The target is a monoheme cytochrome c from Alteromonadales.

Target sequence: MKKILLTLVAGTLLASTAQAHNFEDAKDAIQYRQSGFSLIAYNFGDMGAMMKGKKPFDAETFAMRAKNVAALSHIPFEGFIDGSDKGDTEALAKVWQDKADFDAKMKTFQENAAILATVAQKGDQAEIKQAFMDTGKSCKGCHDVYKKD

Starting nanobody, numbered sequentially like the target: QVQLVESGGGLVQAGGSLRLSCAASGRIFSNYAMGWFRQAPGKEREFVAAISRFNGITYYADSVKGRFTISRDNAKNTVYLQMNSLKPEDTAVYYCAALIIAIGDDDDRELVSYWGQGTQVTVSS

Co-folded model of the target and the binder:
């Protein structure tokens, strides 16, 4: 009985994770992650413009942009299904060859984006700049290894 | 492996003008902000100018505001630095840079993914 329950639980967990990515094909997965990254880039870039005075700094808008980056940081990860290194993509096959490192870099980005969202609500400009730079460095870290030149 | 190719450096008299060019791949232009840094002998590499990839917002170091203009030509995948009213203090090696994002200060150095080889600018008095 206990061995059968352990097997069913393991199989159920694997099936549950597989069903979270119900893309019809690789093209849909690629479009999904590319759209997610475009939204991240816009929100993060708008924060940068406000920090440097290229547009008025509005604390509510800035905090909202940071929350968007944090939430969006989880979205593109779902789009890296098997076989989606082919087609209209800038992702290198290394994503799937070095999956543990790719996952670690995505997690670092997600963690830094979450810190930025928290710090953006406080209004301390030195902490905000540090969290913004840390998030930017985690973007760079993944791009340098896993994106086509 | 060269991703950024600078040109246009040289010797110029104080008060003169020079235009630097940096050619990059289309993937760099679509994914990165573009900028210029400079390094004088015995000094750290310092920010000069950057242009955002999203909306063309430009950033300048205080020491070059009003004298230098950064621009980009997306059809040629080229970024330019027009340098006017040059001073001997502008003498440096100028580096093209591709950055994940530009905020317009020396900390942008930490966000550079690709550096050019550098081009020497010498301003004689």
């Amino acid at each position: 009985m206990k061995k059968i329950l352990l097997t069913l639980v393991a199989g159920t967990l694997l099936a549950s994770t597989a069903q979270a990515h119900n893309f019809e094909d690789a093209k849909d997965a690629i479009q999904y992650r590319q759209s997610g990254f475009s939204l991240i880039a816009y929100n993060f870039g708008d924060m940068g413009a406000m920090m440097k005075g290229k547009k008025p700094f509005d604390a509510e808008t800035f905090a909202m942009r940071a929350k968007n980056v944090a939430a969006l940081s989880h979205i593109p990860f779902e789009g890296f299904i098997d076989g989606s290194d082919k087609g209209d993509t800038e992702a290198l096959a290394k994503v799937w060859q070095d999956k543990a490192d790719f996952d670690a870099k995505m997690k670092t980005f997600q963690e830094n984006a979450a810190i930025l969202a928290t710090v953006a609500q406080k209004g301390d400009q030195a902490e905000i700049k540090q969290a913004f730079m840390d998030t930017g460095k985690s973007c760079k870290g993944c791009h340098d290894v896993y994106k086509k030149d | 492996q060269v991703q950024l190719v600078e040109s246009g450096g040289g010797l110029v008299q104080a008060g003169g003008s020079l235009r630097l060019s940096c050619a990059a791949s289309g993937r760099i232009f679509s994914n990165y902000a573009m900028g210029w840094f400079r390094q004088a002998p015995g000094k750290e590499r310092e920010f000069v100018a950057a242009i955002s990839r999203f909306n063309g917002i430009t950033y300048y170091a205080d020491s070059v505001k009003g004298r230098f203009t950064i621009s980009r030509d997306n059809a040629k995948n080229t970024v330019y630095l027009q340098m006017n009213s040059l001073k001997p203090e502008d003498t440096a090696v100028y580096y093209c840079a591709a950055l994940i994002i530009a905020i317009g200060d020396d900390d942008d150095r930490e966000l550079v993914s690709y550096w050019g080889q550098g081009t020497q600018v010498t301003v004689s008095s």

All structures and binding effects here are computed estimates that only experiments could confirm.

## Design 1

Problem: How does the nanobody's I100P variant fare against the target compared with the starting design?

Solution: It is predicted to fare far worse, so the start remains the incumbent. I100, in CDR3, rests against the target's helical C139, K140 and H143, while the variant has no reliable pose. Proline may fit this surface poorly or distort the loop.

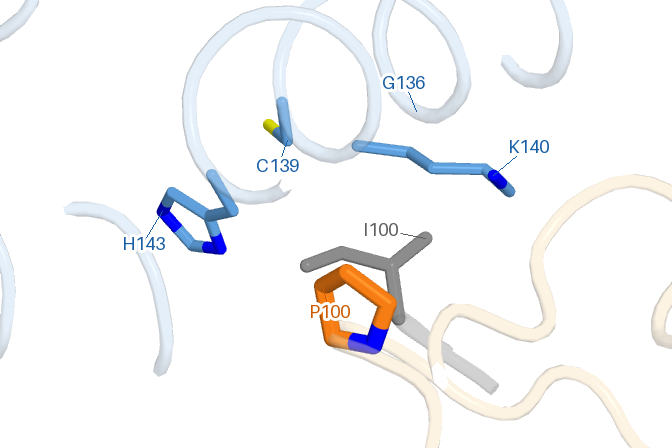
I100P beside target C139, K140 and H143, with the old side chain gray, the new one orange and target residues blue. In every panel, a dashed line is a polar contact in that particular model; only those that persist from model to model count as bonds in the text.

## Design 2

Problem: Is T58Y+I100T+D107L a weaker or stronger partner for the target?

Solution: Much weaker, the prediction suggests, and no dependable pose emerges. In the incumbent, T58 in CDR2 makes a backbone hydrogen bond to target K54, and D107 in CDR3 pairs with target K129. Leucine cannot form that salt bridge, and threonine makes position 100 smaller and more polar. Their separate costs are unknown.

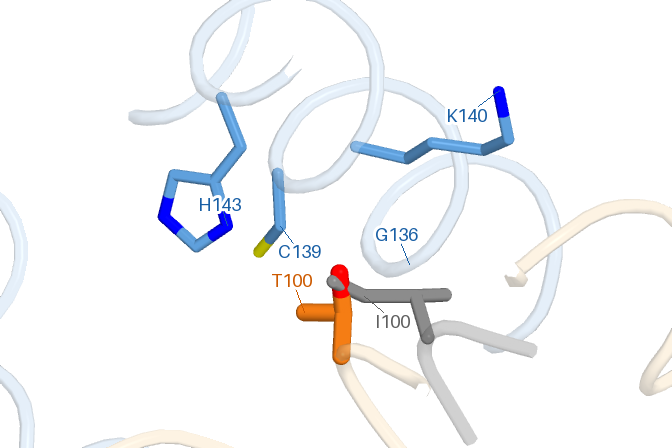
I100T with target G136, C139, K140 and H143.

## Design 3

Problem: Characterise the effect of F54H on binding.

Solution: Neutral: predicted binding is about the same, and the incumbent stays. F54 in CDR2 lies against target A41, whereas histidine makes no lasting contact. That small hydrophobic contact seems to contribute little.

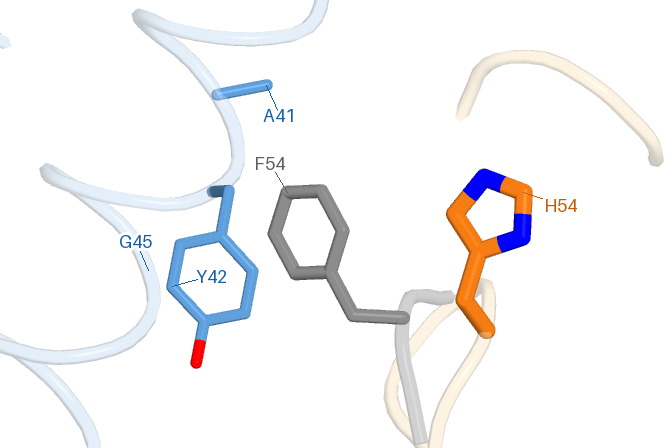
F54H near target A41, Y42 and G45.

## Design 4

Problem: How does I103L+S113R compare with the incumbent?

Solution: It fares better in the model and becomes the incumbent. Both mutations lie in CDR3. L103 keeps isoleucine's contacts with target K129 and F132 and also reaches G48 and K52. Where S113 hydrogen-bonds to target D144, the longer, positive R113 forms salt bridges with D144 and D149 and hydrogen-bonds to the backbone of H143 and K147.

In CDR1, R27 leaves the like-charged target K148, and N31 stops packing against target K147. Broader packing and better charge pairing could both help, but neither mutation is tested alone.

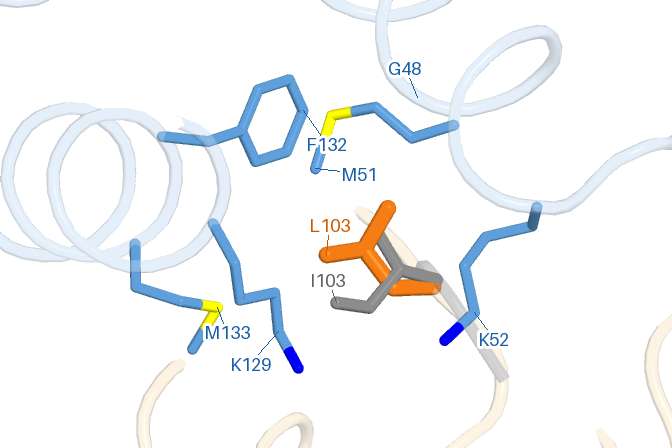
I103L among target G48, K52, K129 and F132.

## Design 5

Problem: Does I100G+L111G make a weaker or stronger partner?

Solution: A far weaker one is predicted, with no trustworthy pose. L111 in CDR3 covers target M133, G136 and K137, along the helix from the patch under I100. Glycines remove both hydrophobic side chains and may also loosen the loop.

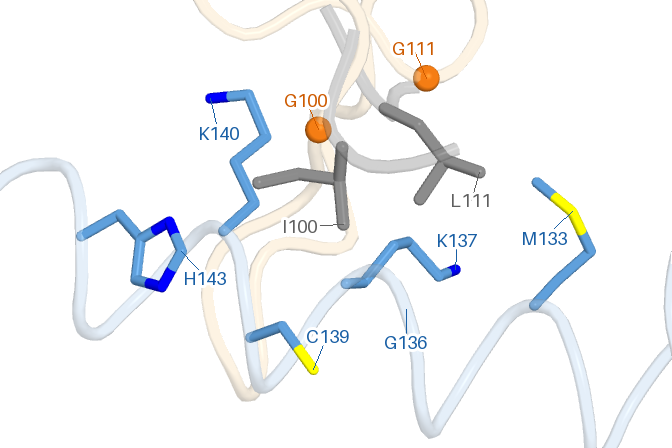
L111G and I100G laid onto the earlier pose, with target M133, G136, K137, C139, K140 and H143.

## Design 6

Problem: What effect does F54I have on binding?

Solution: A neutral one: computed binding is essentially unaltered, and the mutation is not kept. Isoleucine touches target A41 and Y42, as phenylalanine does in the incumbent, so an aromatic ring seems unnecessary. Elsewhere, R27 regains contact with target K148 and R113 packs less against target D144.

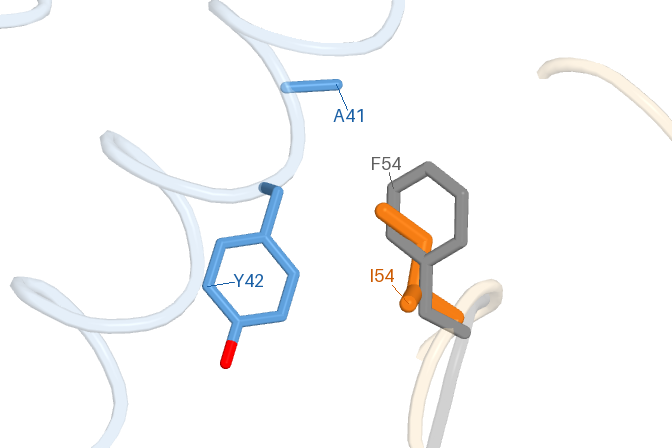
F54I beside target A41 and Y42.

## Design 7

Problem: How does N31I+I100T+R113N fare against the target?

Solution: Far worse, by prediction, and its placement is uncertain. Isoleucine cannot reproduce N31's side-chain hydrogen bonding, which may matter at target E90, and asparagine lacks the charge R113 offers target D144 and D149. I100 is replaced too, so the loss cannot be assigned to any one mutation.

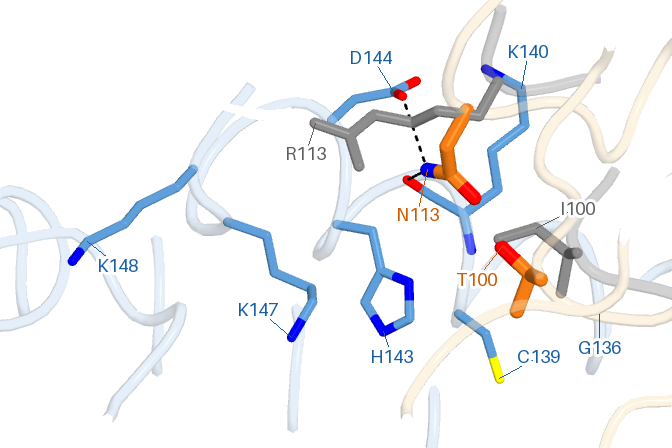
R113N and I100T with target C139, K140, H143, D144 and K147.

## Design 8

Problem: Is R27K+Y32F+F54Y a weaker or stronger partner?

Solution: Much weaker, it appears from the model, which finds no convincing pose. In the incumbent, R27 forms a salt bridge with target E90, Y32 in CDR1 grazes target H143 and K147, and F54 meets target A41 and Y42. The mutations keep the charge and both rings, so these contacts do not readily explain so large a drop.

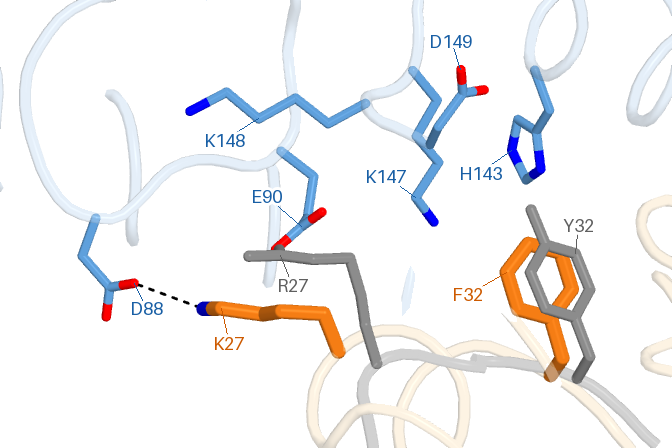
R27K and Y32F near target E90, H143, K147 and K148.

## Design 9

Problem: Characterise the effect of R27A+Y32H+I100V.

Solution: Strongly unfavourable: predicted binding suffers and the pose is unresolved. Alanine cannot pair with target E90, histidine shortens the side chain near target H143, and valine offers less surface to target C139, K140 and H143. Even a mild trim of I100 may be costly, though the other mutations cloud that inference.

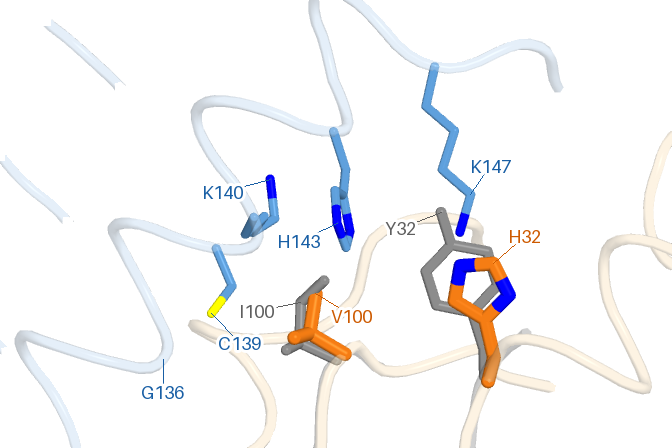
I100V and Y32H with target C139, K140, H143 and K147.

## Design 10

Problem: How does I101G+E110D compare with the incumbent?

Solution: It is expected to fare far worse. Within CDR3, D110 preserves glutamate's salt bridge to target K137, but G101 loses isoleucine's packing against target F44 and F132. I100 also slips off target C139, and Y114 loses its hydrogen bond to target D149. A few contacts form elsewhere, yet uncovering the aromatic patch is the likelier cause of the decline.

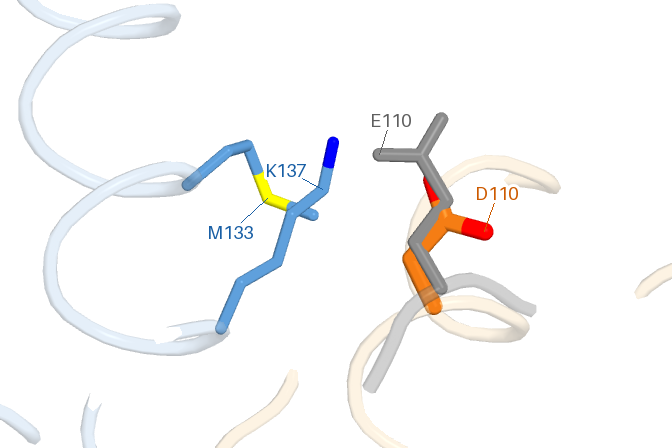
E110D beside target M133 and K137.

## Design 11

Problem: Is R27S+D105E+V112A a weaker or stronger partner?

Solution: Apparently neither, according to the prediction, so the incumbent stands. S27 gives up the salt bridge to target E90, suggesting that it is dispensable. In CDR3, E105 pairs with target K52 and K129 as aspartate does, and A112, like valine, only brushes target K140.

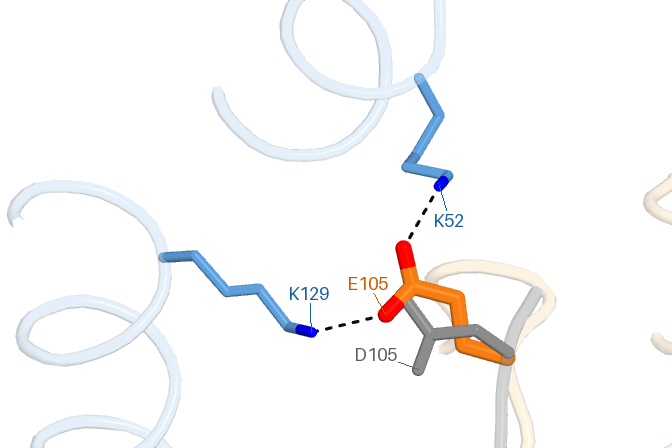
D105E with target K52 and K129.

## Design 12

Problem: What effect does S52N+I101E+R109A have on binding?

Solution: A favourable one: modelled binding improves, making this the incumbent. Nanobody positions 52 in CDR2 and 109 in CDR3 make no persistent target contact before or after. E101 still lies against target F44 and F132, presumably through its methylene groups. Meanwhile, Y32 now packs against and hydrogen-bonds to target H143, and R27 touches target K148. The gain may be indirect, and no single mutation can be credited.

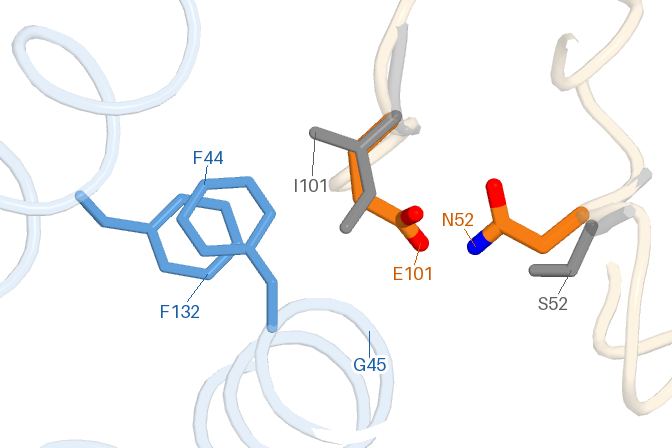
I101E and S52N, with target F44, G45 and F132.

## Design 13

Problem: How does E101F+L103F fare against the target?

Solution: Far worse, in the computed comparison. Both rings keep the earlier contacts, with F101 adding target G136 and F103 adding target M51. Other contacts shift, however: Y32 loses its hydrogen bond to target H143, and framework Q3 leaves target D149. The extra bulk may displace the nanobody, so that more local contact gives a poorer overall fit.

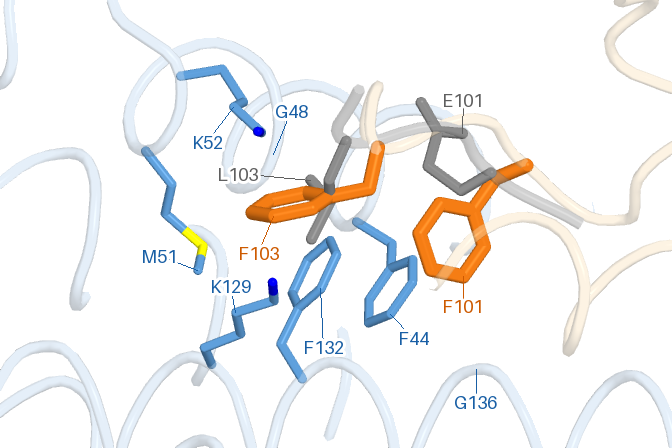
L103F and E101F among target F44, M51, F132 and G136.

## Design 14

Problem: Does Y59D+L111D make a weaker or stronger partner?

Solution: A much weaker one is expected, and no reliable pose is found. Y59 in CDR2 lies against target K52 and K54, and L111 against target M133, G136 and K137. Aspartate might seem suited to nearby lysines, but it probably cannot replace broad packing against their hydrocarbon stems and the methionine.

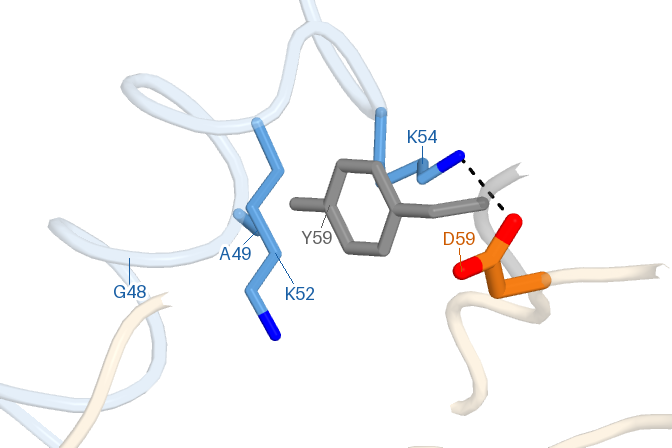
Y59D near target G48, A49, K52 and K54.

## Design 15

Problem: Characterise the effect of Y32R+I57F.

Solution: Strongly unfavourable: predicted binding suffers, with no settled pose. Arginine replaces the ring that packs against and hydrogen-bonds to target H143, bringing positive charge near target K147. In CDR2, phenylalanine may crowd the spot where I57 meets target K54. Either could be responsible.

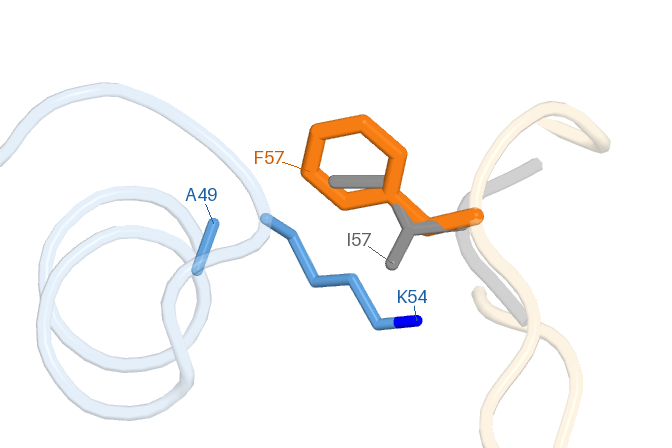
I57F laid onto the earlier pose, beside target A49 and K54.

## Design 16

Problem: How does F54I fare when made on the current incumbent?

Solution: It is predicted to fare better and becomes the incumbent. I54 retains the contacts with target A41 and Y42, while nearby I57 gains one with target A49. The smaller side chain may let CDR2 settle closer. Since the same mutation is neutral in design 6, its benefit seems to depend on the mutations acquired since.

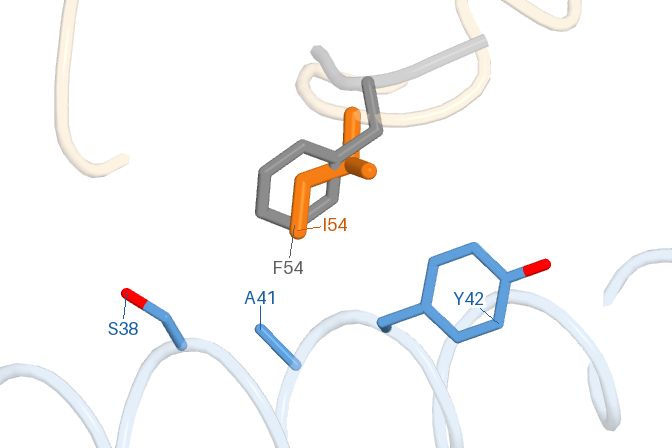
F54I with target S38, A41 and Y42.

## What the target wants

The best design overall carries S52N+F54I+I101E+I103L+R109A+S113R. It is predicted to bind far better than the start, with a confidently modelled interface.

Final sequence: QVQLVESGGGLVQAGGSLRLSCAASGRIFSNYAMGWFRQAPGKEREFVAAINRINGITYYADSVKGRFTISRDNAKNTVYLQMNSLKPEDTAVYYCAALIEALGDDDDAELVRYWGQGTQVTVSS

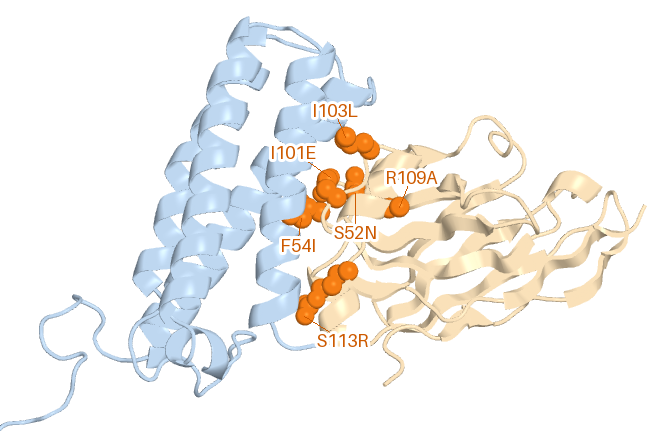
The final complex, with the target pale blue, the nanobody pale orange and mutated side chains as orange spheres.

The predictions favour a CDR3 that lays medium-sized side chains across the target's helices: I100 on C139, K140 and H143, L111 on M133, G136 and K137, and L103 between K52 and F132. Position 101 covers target F44 and F132 with either isoleucine or glutamate.

Around this core, they favour complementary charges, with acids at nanobody positions 105, 107 and 110 facing target K52, K129 and K137, and R113 facing target D144 and D149. The preferred designs also keep Y32 by target H143 and I57 and Y59 by target K54. Positions 27 and 54 appear more tolerant, with isoleucine preferred at 54 in the final background.

The predictions argue against replacing I100, stripping the side chains from positions 101 or 111, placing aromatic rings at both 101 and 103, and trading Y59 and L111 for aspartates. Most of these cautions come from combined mutations, so the share of each residue remains uncertain.